The target was the FAD assembly factor SdhE from Wigglesworthia glossinidia.

Target sequence: MKIKNKSMVYWSCRRGMLELDIIINNFFKKEFDFLSNKEKIFFVNMLSYDDIYLYKCLIFNYEPKNKKIKKIIKLIKRSSFSFS

Starting nanobody, numbered sequentially along the chain: QVQLVESGGGSVQAGGSLRLSCAASGYIYSNALIAWFRQAPGKGDERVAVILLSTGRANYADSVKGRFTISQDNAKNTVYLQMNSLKPEDTALYYCASFSLDTNGRLTINWGQGTQVTVSS

In silico complex, binder last:
Amino acid sequence: MKIKNKSMVYWSCRRGMLELDIIINNFFKKEFDFLSNKEKIFFVNMLSYDDIYLYKCLIFNYEPKNKKIKKIIKLIKRSSFSFS
Amino acid sequence: QVQLVESGGGSVQAGGSLRLSCAASGYIYSNALIAWFRQAPGKGDERVAVILLSTGRANYADSVKGRFTISQDNAKNTVYLQMNSLKPEDTALYYCASFSLDTNGRLTINWGQGTQVTVSS
Repeated sequence: MKIKNKSMVYWSCRRGMLELDIIINNFFKKEFDFLSNKEKIFFVNMLSYDDIYLYKCLIFNYEPKNKKIKKIIKLIKRSSFSFS
Repeated sequence: QVQLVESGGGSVQAGGSLRLSCAASGYIYSNALIAWFRQAPGKGDERVAVILLSTGRANYADSVKGRFTISQDNAKNTVYLQMNSLKPEDTALYYCASFSLDTNGRLTINWGQGTQVTVSS
């Protein structure tokens, strides 16, 4: 899949859950341009999943079954979370 | 480190009200979020409500909209969950967490231990 419109990806990052919206948008702003084309496709595909599923994966540490989603979830978690 | 302590749980009849408190014993950044979650036996965890401390912006699960209200008292370093029109389905362990943002937009999550809410018919 070719990424032809970064603005459309930006709007697709908007989420109904406030904390999820913040996590995904911060990752997009900081990291999206530095992703490989393959990783960009994985990220865009992840955005088609619903908020509750993504929340479980990012916040409750549920393991995604899909390998492409698993990879991008791991990247987001490594970039977006700090240990205190 | 931030430690979060929930209180205000208990037993109430359906239709009743309870107010839960999430008190922090440490510094919480003004740009942090505080969220309430619940876990019933045999069910997965559900995010119930969240508040962004810097603005007061709140967000709710569809299952509680119109019945639950999240609010803050910064002077007491406490976030509240007002629960009205309670239903037996609201029976759960309620717990809070803080989502603290650093200048790089990275999150640290601190979890509370929880307070039990039981709603009987």

All structures and binding outcomes described here were predicted by computation, and none was measured.

## Arg57Lys

The first variant, Arg57Lys in CDR2, was predicted to be tolerated. Arginine had rested against target Leu18, and lysine did the same, presumably because both have a long aliphatic stem to offer a leucine. Binder Arg106 also picked up contacts with target Phe81 and Ser82, without any net benefit. The starting design remained the template.

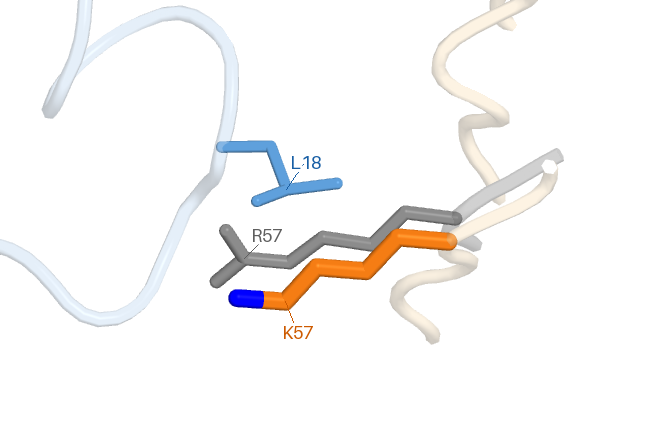
Arg57Lys beside target Leu18, with the old side chain in gray, the new one in orange and the target in blue. Here and below, any dashes link polar atoms that lie close in one sampled model; the text follows the consensus of the predictions, so the two can differ.

## Phe99Thr and Asn110Gly

With Phe99Thr and Asn110Gly together in CDR3, the modelled interface deteriorated severely. Binder Phe99 had lain against target Ile59, while Asn110 only grazed target Ser84. The variant could not be placed reliably on the target. Loss of the aromatic surface or a more flexible backbone at the glycine could each have contributed.

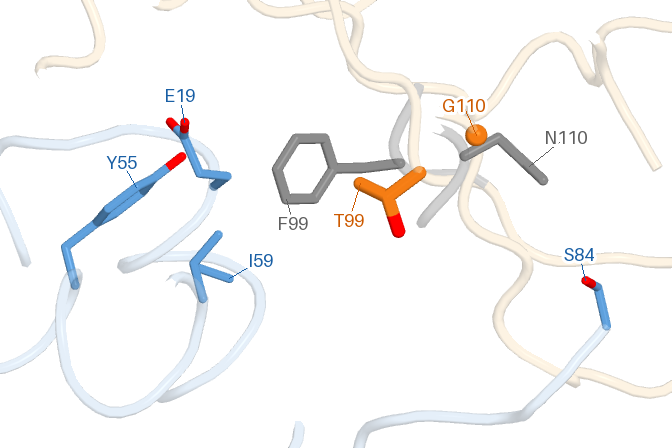
Phe99Thr and Asn110Gly laid onto the template's pose, with target Glu19, Tyr55, Ile59 and Ser84.

## Phe99Val and Arg106Gln

The calculation disfavored the CDR3 pair Phe99Val and Arg106Gln. The nanobody adopted a different pose, in which its residue 99 met target Trp11 instead of Ile59. Binder Arg106 had hydrogen-bonded to the backbone of target Ser79 and touched Ser80, whereas glutamine found no lasting partner. Both side chains had become shorter, and the loss could not be assigned to either alone.

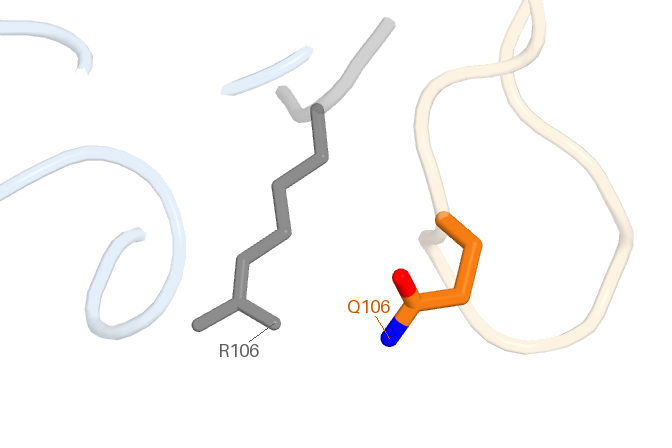
Arg106Gln, with the old binder laid onto the new pose and no target residue near enough to be drawn.

## Ala35Tyr and Leu107Thr

Combining Ala35Tyr in CDR1 with Leu107Thr in CDR3 was predicted to be highly damaging. Binder Ala35 had been just within reach of target Glu19. Binder Leu107 had nestled against target Ile23 and Phe81, its main chain hydrogen-bonded to those of Ser80 and Ser82. No dependable pose emerged for the variant. Tyrosine may have crowded the interface, or the small, polar threonine may have covered the hydrophobic patch poorly.

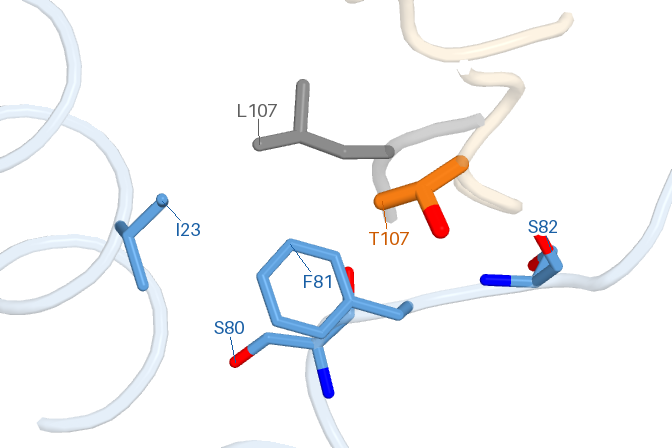
Leu107Thr laid onto the template's pose, with target Ile23, Ser80, Phe81 and Ser82.

## Gly105Asn and Arg106Lys

The adjacent CDR3 changes Gly105Asn and Arg106Lys left predicted binding about the same and were not retained. Glycine had brushed target Asn26 and Ser80, and asparagine brushed only Ser80. Lysine hydrogen-bonded to the target backbone at Arg78 instead of Ser79, and lay along Ser79, Phe81 and Ser82. A long, flexible, cationic donor thus seemed able to stand in for arginine.

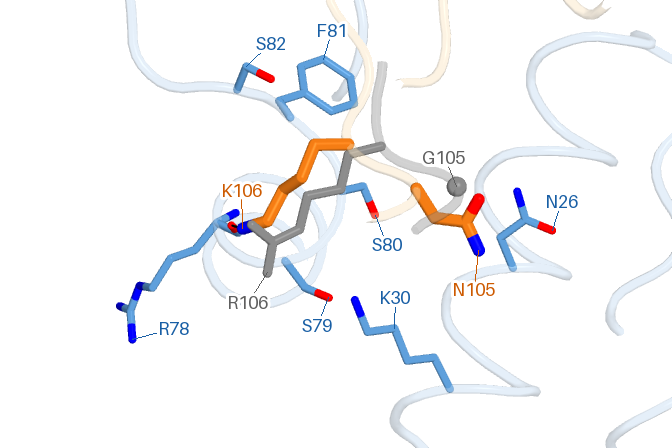
Arg106Lys and Gly105Asn with target Asn26, Lys30 and the stretch from Arg78 to Ser82.

## Ile109Leu

The variant carrying Ile109Leu in CDR3 was predicted to bind more weakly. Isoleucine had bridged target Ile59 and Phe81, but leucine reached only Phe81, and a new contact between binder Phe99 and target Glu19 did not compensate. Since the two side chains are isomers, the cost probably arose from where they branch.

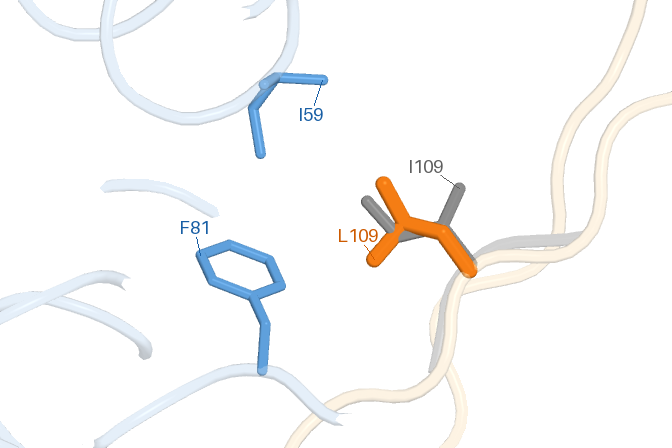
Ile109Leu with target Ile59 and Phe81.

## Leu107Ile

Leu107Ile in CDR3 was predicted to be advantageous, and this variant became the template. Like leucine, isoleucine sat against target Ile23 and Phe81 and formed main-chain hydrogen bonds with Ser80 and Ser82. Elsewhere, binder Ile109 lost touch with target Ile59, so the contacts did not explain the gain. One possibility is that a β-branched residue, which tends to prefer an extended backbone, suited the pairing with the target loop.

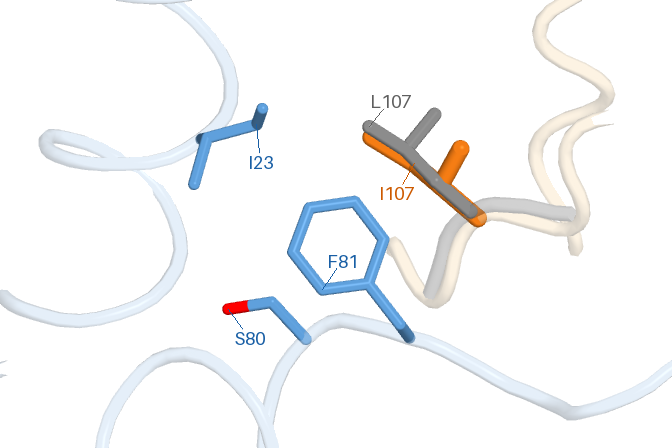
Leu107Ile with target Ile23, Ser80 and Phe81.

## Phe99Leu

On the new template, the CDR3 change Phe99Leu caused the modelled interface to deteriorate. The nanobody shifted to another pose, with its residue 99 leaving target Ile59 for Met8, Trp11 and Val44. This was the only change, which suggested that hydrophobicity at position 99 was not enough and that the size or flat shape of the ring mattered.

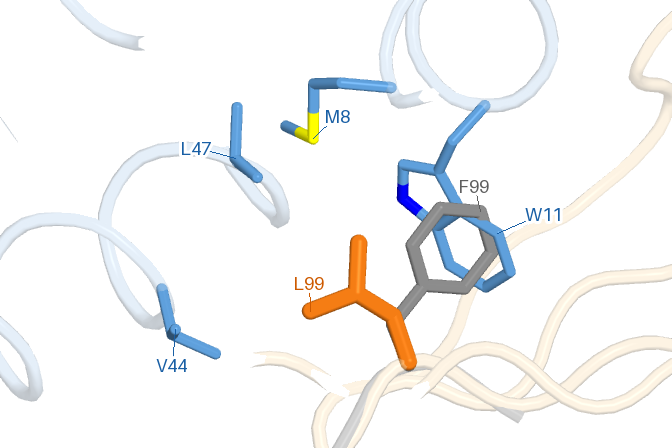
Phe99Leu with target Met8, Trp11, Val44 and Leu47, the old binder laid onto the new pose.

## Arg106Tyr

Arg106Tyr in CDR3 was disfavored by the calculation. In this template, the binder's arginine donated hydrogen bonds to the backbone of target Arg78 and Phe81. Tyrosine made neither and merely skimmed target Lys30 and the stretch from Ser79 to Ser82. Its hydroxyl, fixed on a rigid ring, was probably less able to find those carbonyls than a donor on a flexible chain.

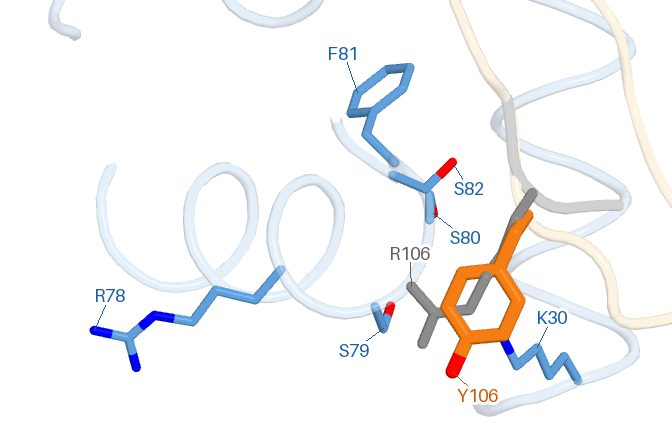
Arg106Tyr with target Lys30 and residues Arg78 to Ser82.

## Phe99Ile

Weaker binding was predicted for Phe99Ile in CDR3. Isoleucine leaned on target Glu19 and gave up the contact that phenylalanine had made with Ile59. The backbone of binder Gly105 gained a hydrogen bond to target Asn26, and binder Trp111 met target Phe60, but these did not offset the change. As with leucine, an aliphatic side chain appeared to be an inadequate substitute for the ring.

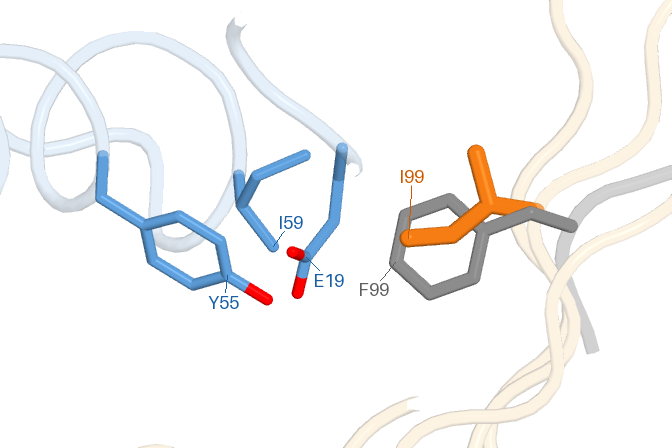
Phe99Ile with target Glu19, Tyr55 and Ile59.

## Ile107His

The CDR3 change Ile107His was predicted to be severely damaging. Isoleucine had combined nonpolar contact with target Ile23 and Phe81 and backbone pairing with Ser80 and Ser82. With histidine, the calculation found no trustworthy arrangement of the complex. The polar, planar imidazole was probably a poor match for this hydrophobic site, and a misfit there may have disturbed the backbone pairing as well.

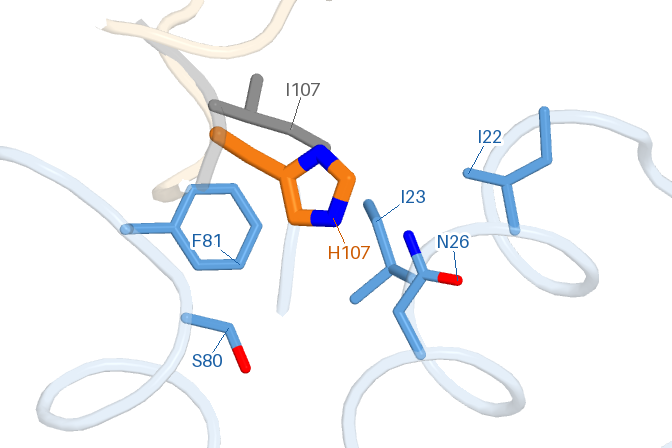
Ile107His with target Ile22, Ile23, Asn26, Ser80 and Phe81.

## Phe99Leu and Arg106Lys

When Phe99Leu was paired with Arg106Lys in CDR3, the nanobody was predicted to bind more weakly than the template. The pose changed, and binder residue 99 again traded target Ile59 for Met8, Trp11 and Val44. Lysine held no persistent contact, where arginine had bonded to the backbone of target Arg78 and Phe81. Phe99Leu alone had produced a similar shift and was therefore the likelier cause.

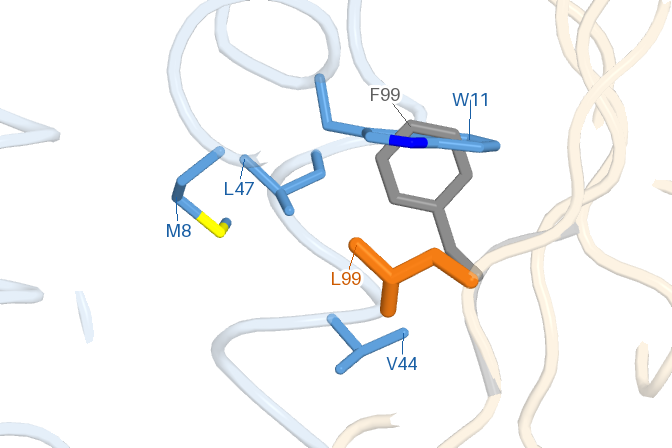
Phe99Leu in the double variant, with target Met8, Trp11, Val44 and Leu47 and the old binder laid onto the new pose.

## Ala35Pro and Asp102Leu

With Ala35Pro in CDR1 and Asp102Leu in CDR3, the modelled interface improved, and both joined Ile107 in the template. Proline kept alanine's glancing contact with target Glu19 and added one with Tyr55. Leucine just reached target Ser82, whereas aspartate had lacked a regular partner, and binder Arg106 also settled against Ser82.

These small differences explained little. Proline may have restrained the backbone, or removing a negative charge may have helped CDR3 settle, but neither change was tested alone.

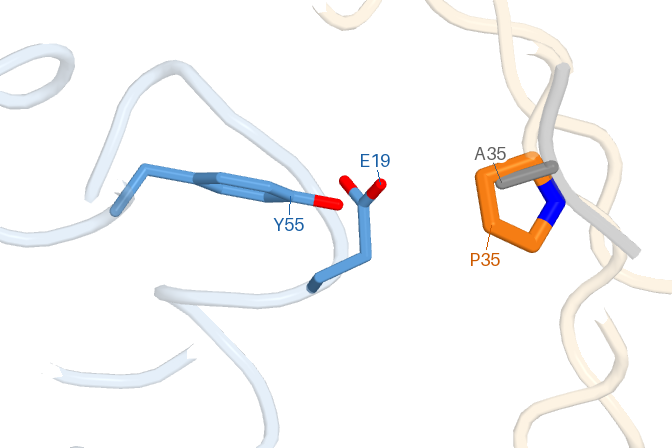
Ala35Pro with target Glu19 and Tyr55.

## Tyr29Ser and Thr108Val

Tyr29Ser in CDR1 and Thr108Val in CDR3 were together predicted to be neutral, so the template was unchanged. Neither tyrosine nor serine at binder position 29 engaged the target consistently, which probably explained why the ring was dispensable. Valine made fuller contact with target Ser82 than the similarly shaped threonine had, with no evident advantage for the variant.

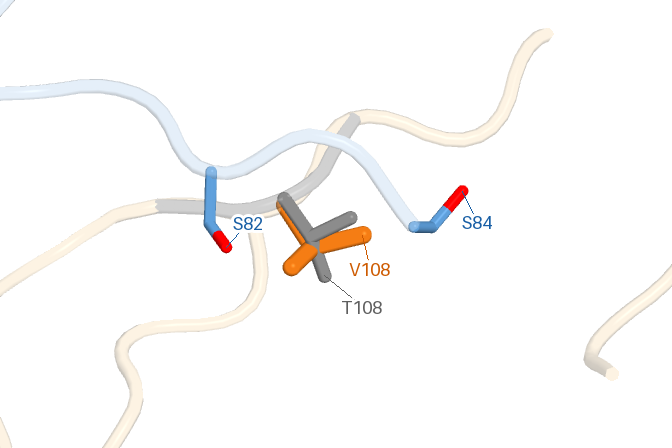
Thr108Val with target Ser82 and Ser84.

## Leu102Met and Asn104Tyr

The CDR3 changes Leu102Met and Asn104Tyr were predicted to be tolerated, but were not carried forward. Methionine lost leucine's faint contact with target Ser82. Binder Tyr104 hydrogen-bonded to target Lys30, which asparagine had only grazed, although the bond came from its backbone and not its ring. Meanwhile binder Arg106 lost its close packing with target Ser79, Ser80 and Ser82, so gains and losses may have cancelled.

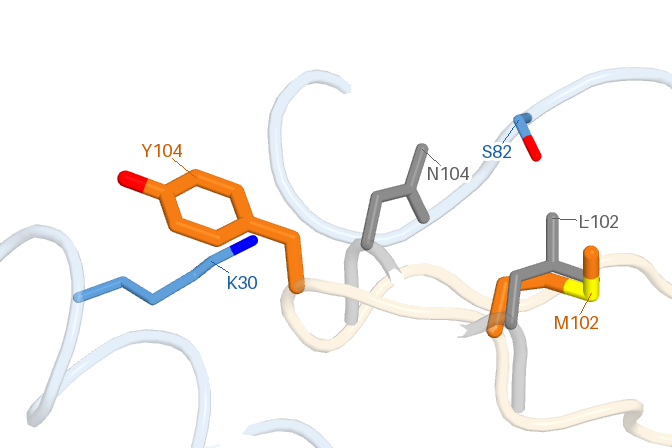
Asn104Tyr and Leu102Met with target Lys30 and Ser82.

## Arg106Tyr revisited

Introduced into the template containing Pro35 and Leu102, Arg106Tyr was predicted to be damaging. This time the ring did lie against target Ser79, Phe81 and Ser82, preserving much of arginine's packing. The hydrogen bonds to the backbone of target Arg78 and Phe81 disappeared, however, along with the Ser80 contact. This reinforced the inference that position 106 needed to bond to the target backbone as well as cover it.

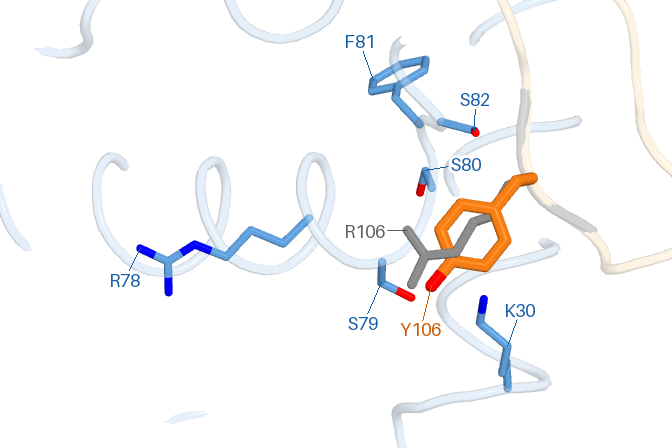
Arg106Tyr on the later template, with target Lys30 and residues Arg78 to Ser82.

## Phe99Leu and Ile107Tyr

The calculation strongly disfavored Phe99Leu combined with Ile107Tyr in CDR3. In the template, binder Phe99 touched target Glu19 and Ile59, while binder Ile107 occupied the site at target Ile23 and Phe81 and paired with the adjoining loop. The variant had no reliable pose. Phe99Leu alone had cost less on an earlier template, so the bulky tyrosine probably added to the harm, although it was not tested separately.

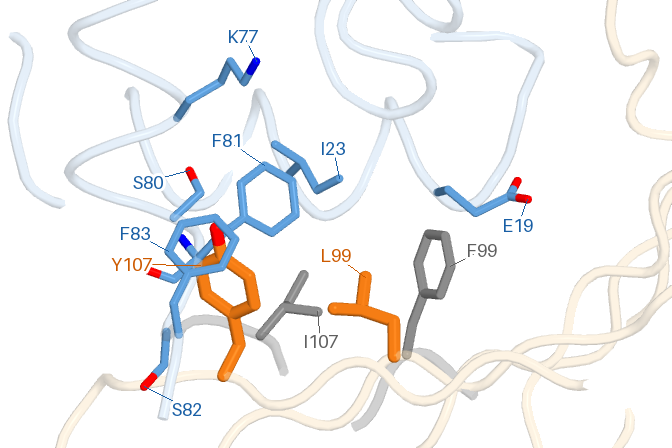
Ile107Tyr and Phe99Leu laid onto the template's pose, with target residues including Glu19, Ile23, Ser80, Phe81 and Ser82.

## The resulting design

The best design carried Ala35Pro, Asp102Leu and Leu107Ile. It was predicted to bind much more tightly than the starting nanobody, although its interface was modelled with only moderate confidence.

Final sequence: QVQLVESGGGSVQAGGSLRLSCAASGYIYSNALIPWFRQAPGKGDERVAVILLSTGRANYADSVKGRFTISQDNAKNTVYLQMNSLKPEDTALYYCASFSLLTNGRITINWGQGTQVTVSS

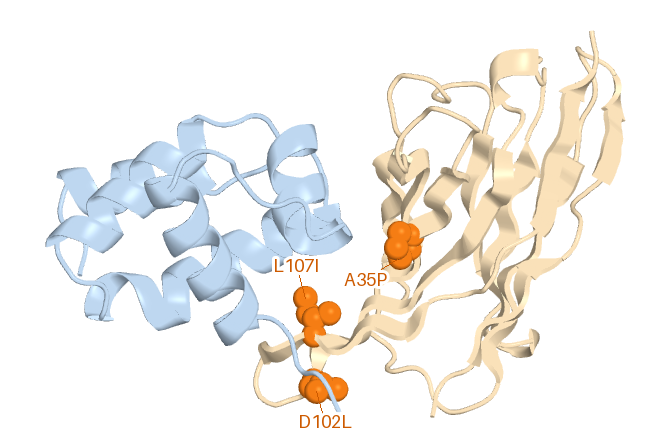
The final complex, with the target in pale blue, the binder in pale orange and the side chains changed by Ala35Pro, Asp102Leu and Leu107Ile as orange spheres.

## What the predictions favored against SdhE

Part of the modelled interface came from residues that were never varied. Binder Leu33 and Val50 covered target Leu18 and Glu19, and binder Asn59 hydrogen-bonded to the backbone of target Gly16 and Leu18. From the nanobody framework, Arg47 formed a salt bridge with target Glu19, while Phe37, Asp45 and Trp111 met the target patch of Tyr55, Ile59 and Phe60.

In CDR3, the predictions favored an aliphatic side chain at binder position 107, isoleucine above leucine, seated on target Ile23 and Phe81 with its backbone paired to Ser80 and Ser82. They favored phenylalanine at position 99, against target Glu19 and Ile59, and isoleucine over leucine at 109, beside target Phe81. Position 106 was best served by a long, cationic donor to the target backbone, either arginine or, in one combination, lysine. Binder Pro35 and Leu102 were favored as a pair, whereas the variants at the more peripheral positions 29, 57, 104, 105 and 108 made little difference.

The changes to avoid, according to the calculation, were smaller, nonaromatic residues at binder position 99, tyrosine at 106, leucine at 109 and especially histidine at 107. Threonine and tyrosine at 107 were also suspect, each having appeared only in a strongly disfavored double variant.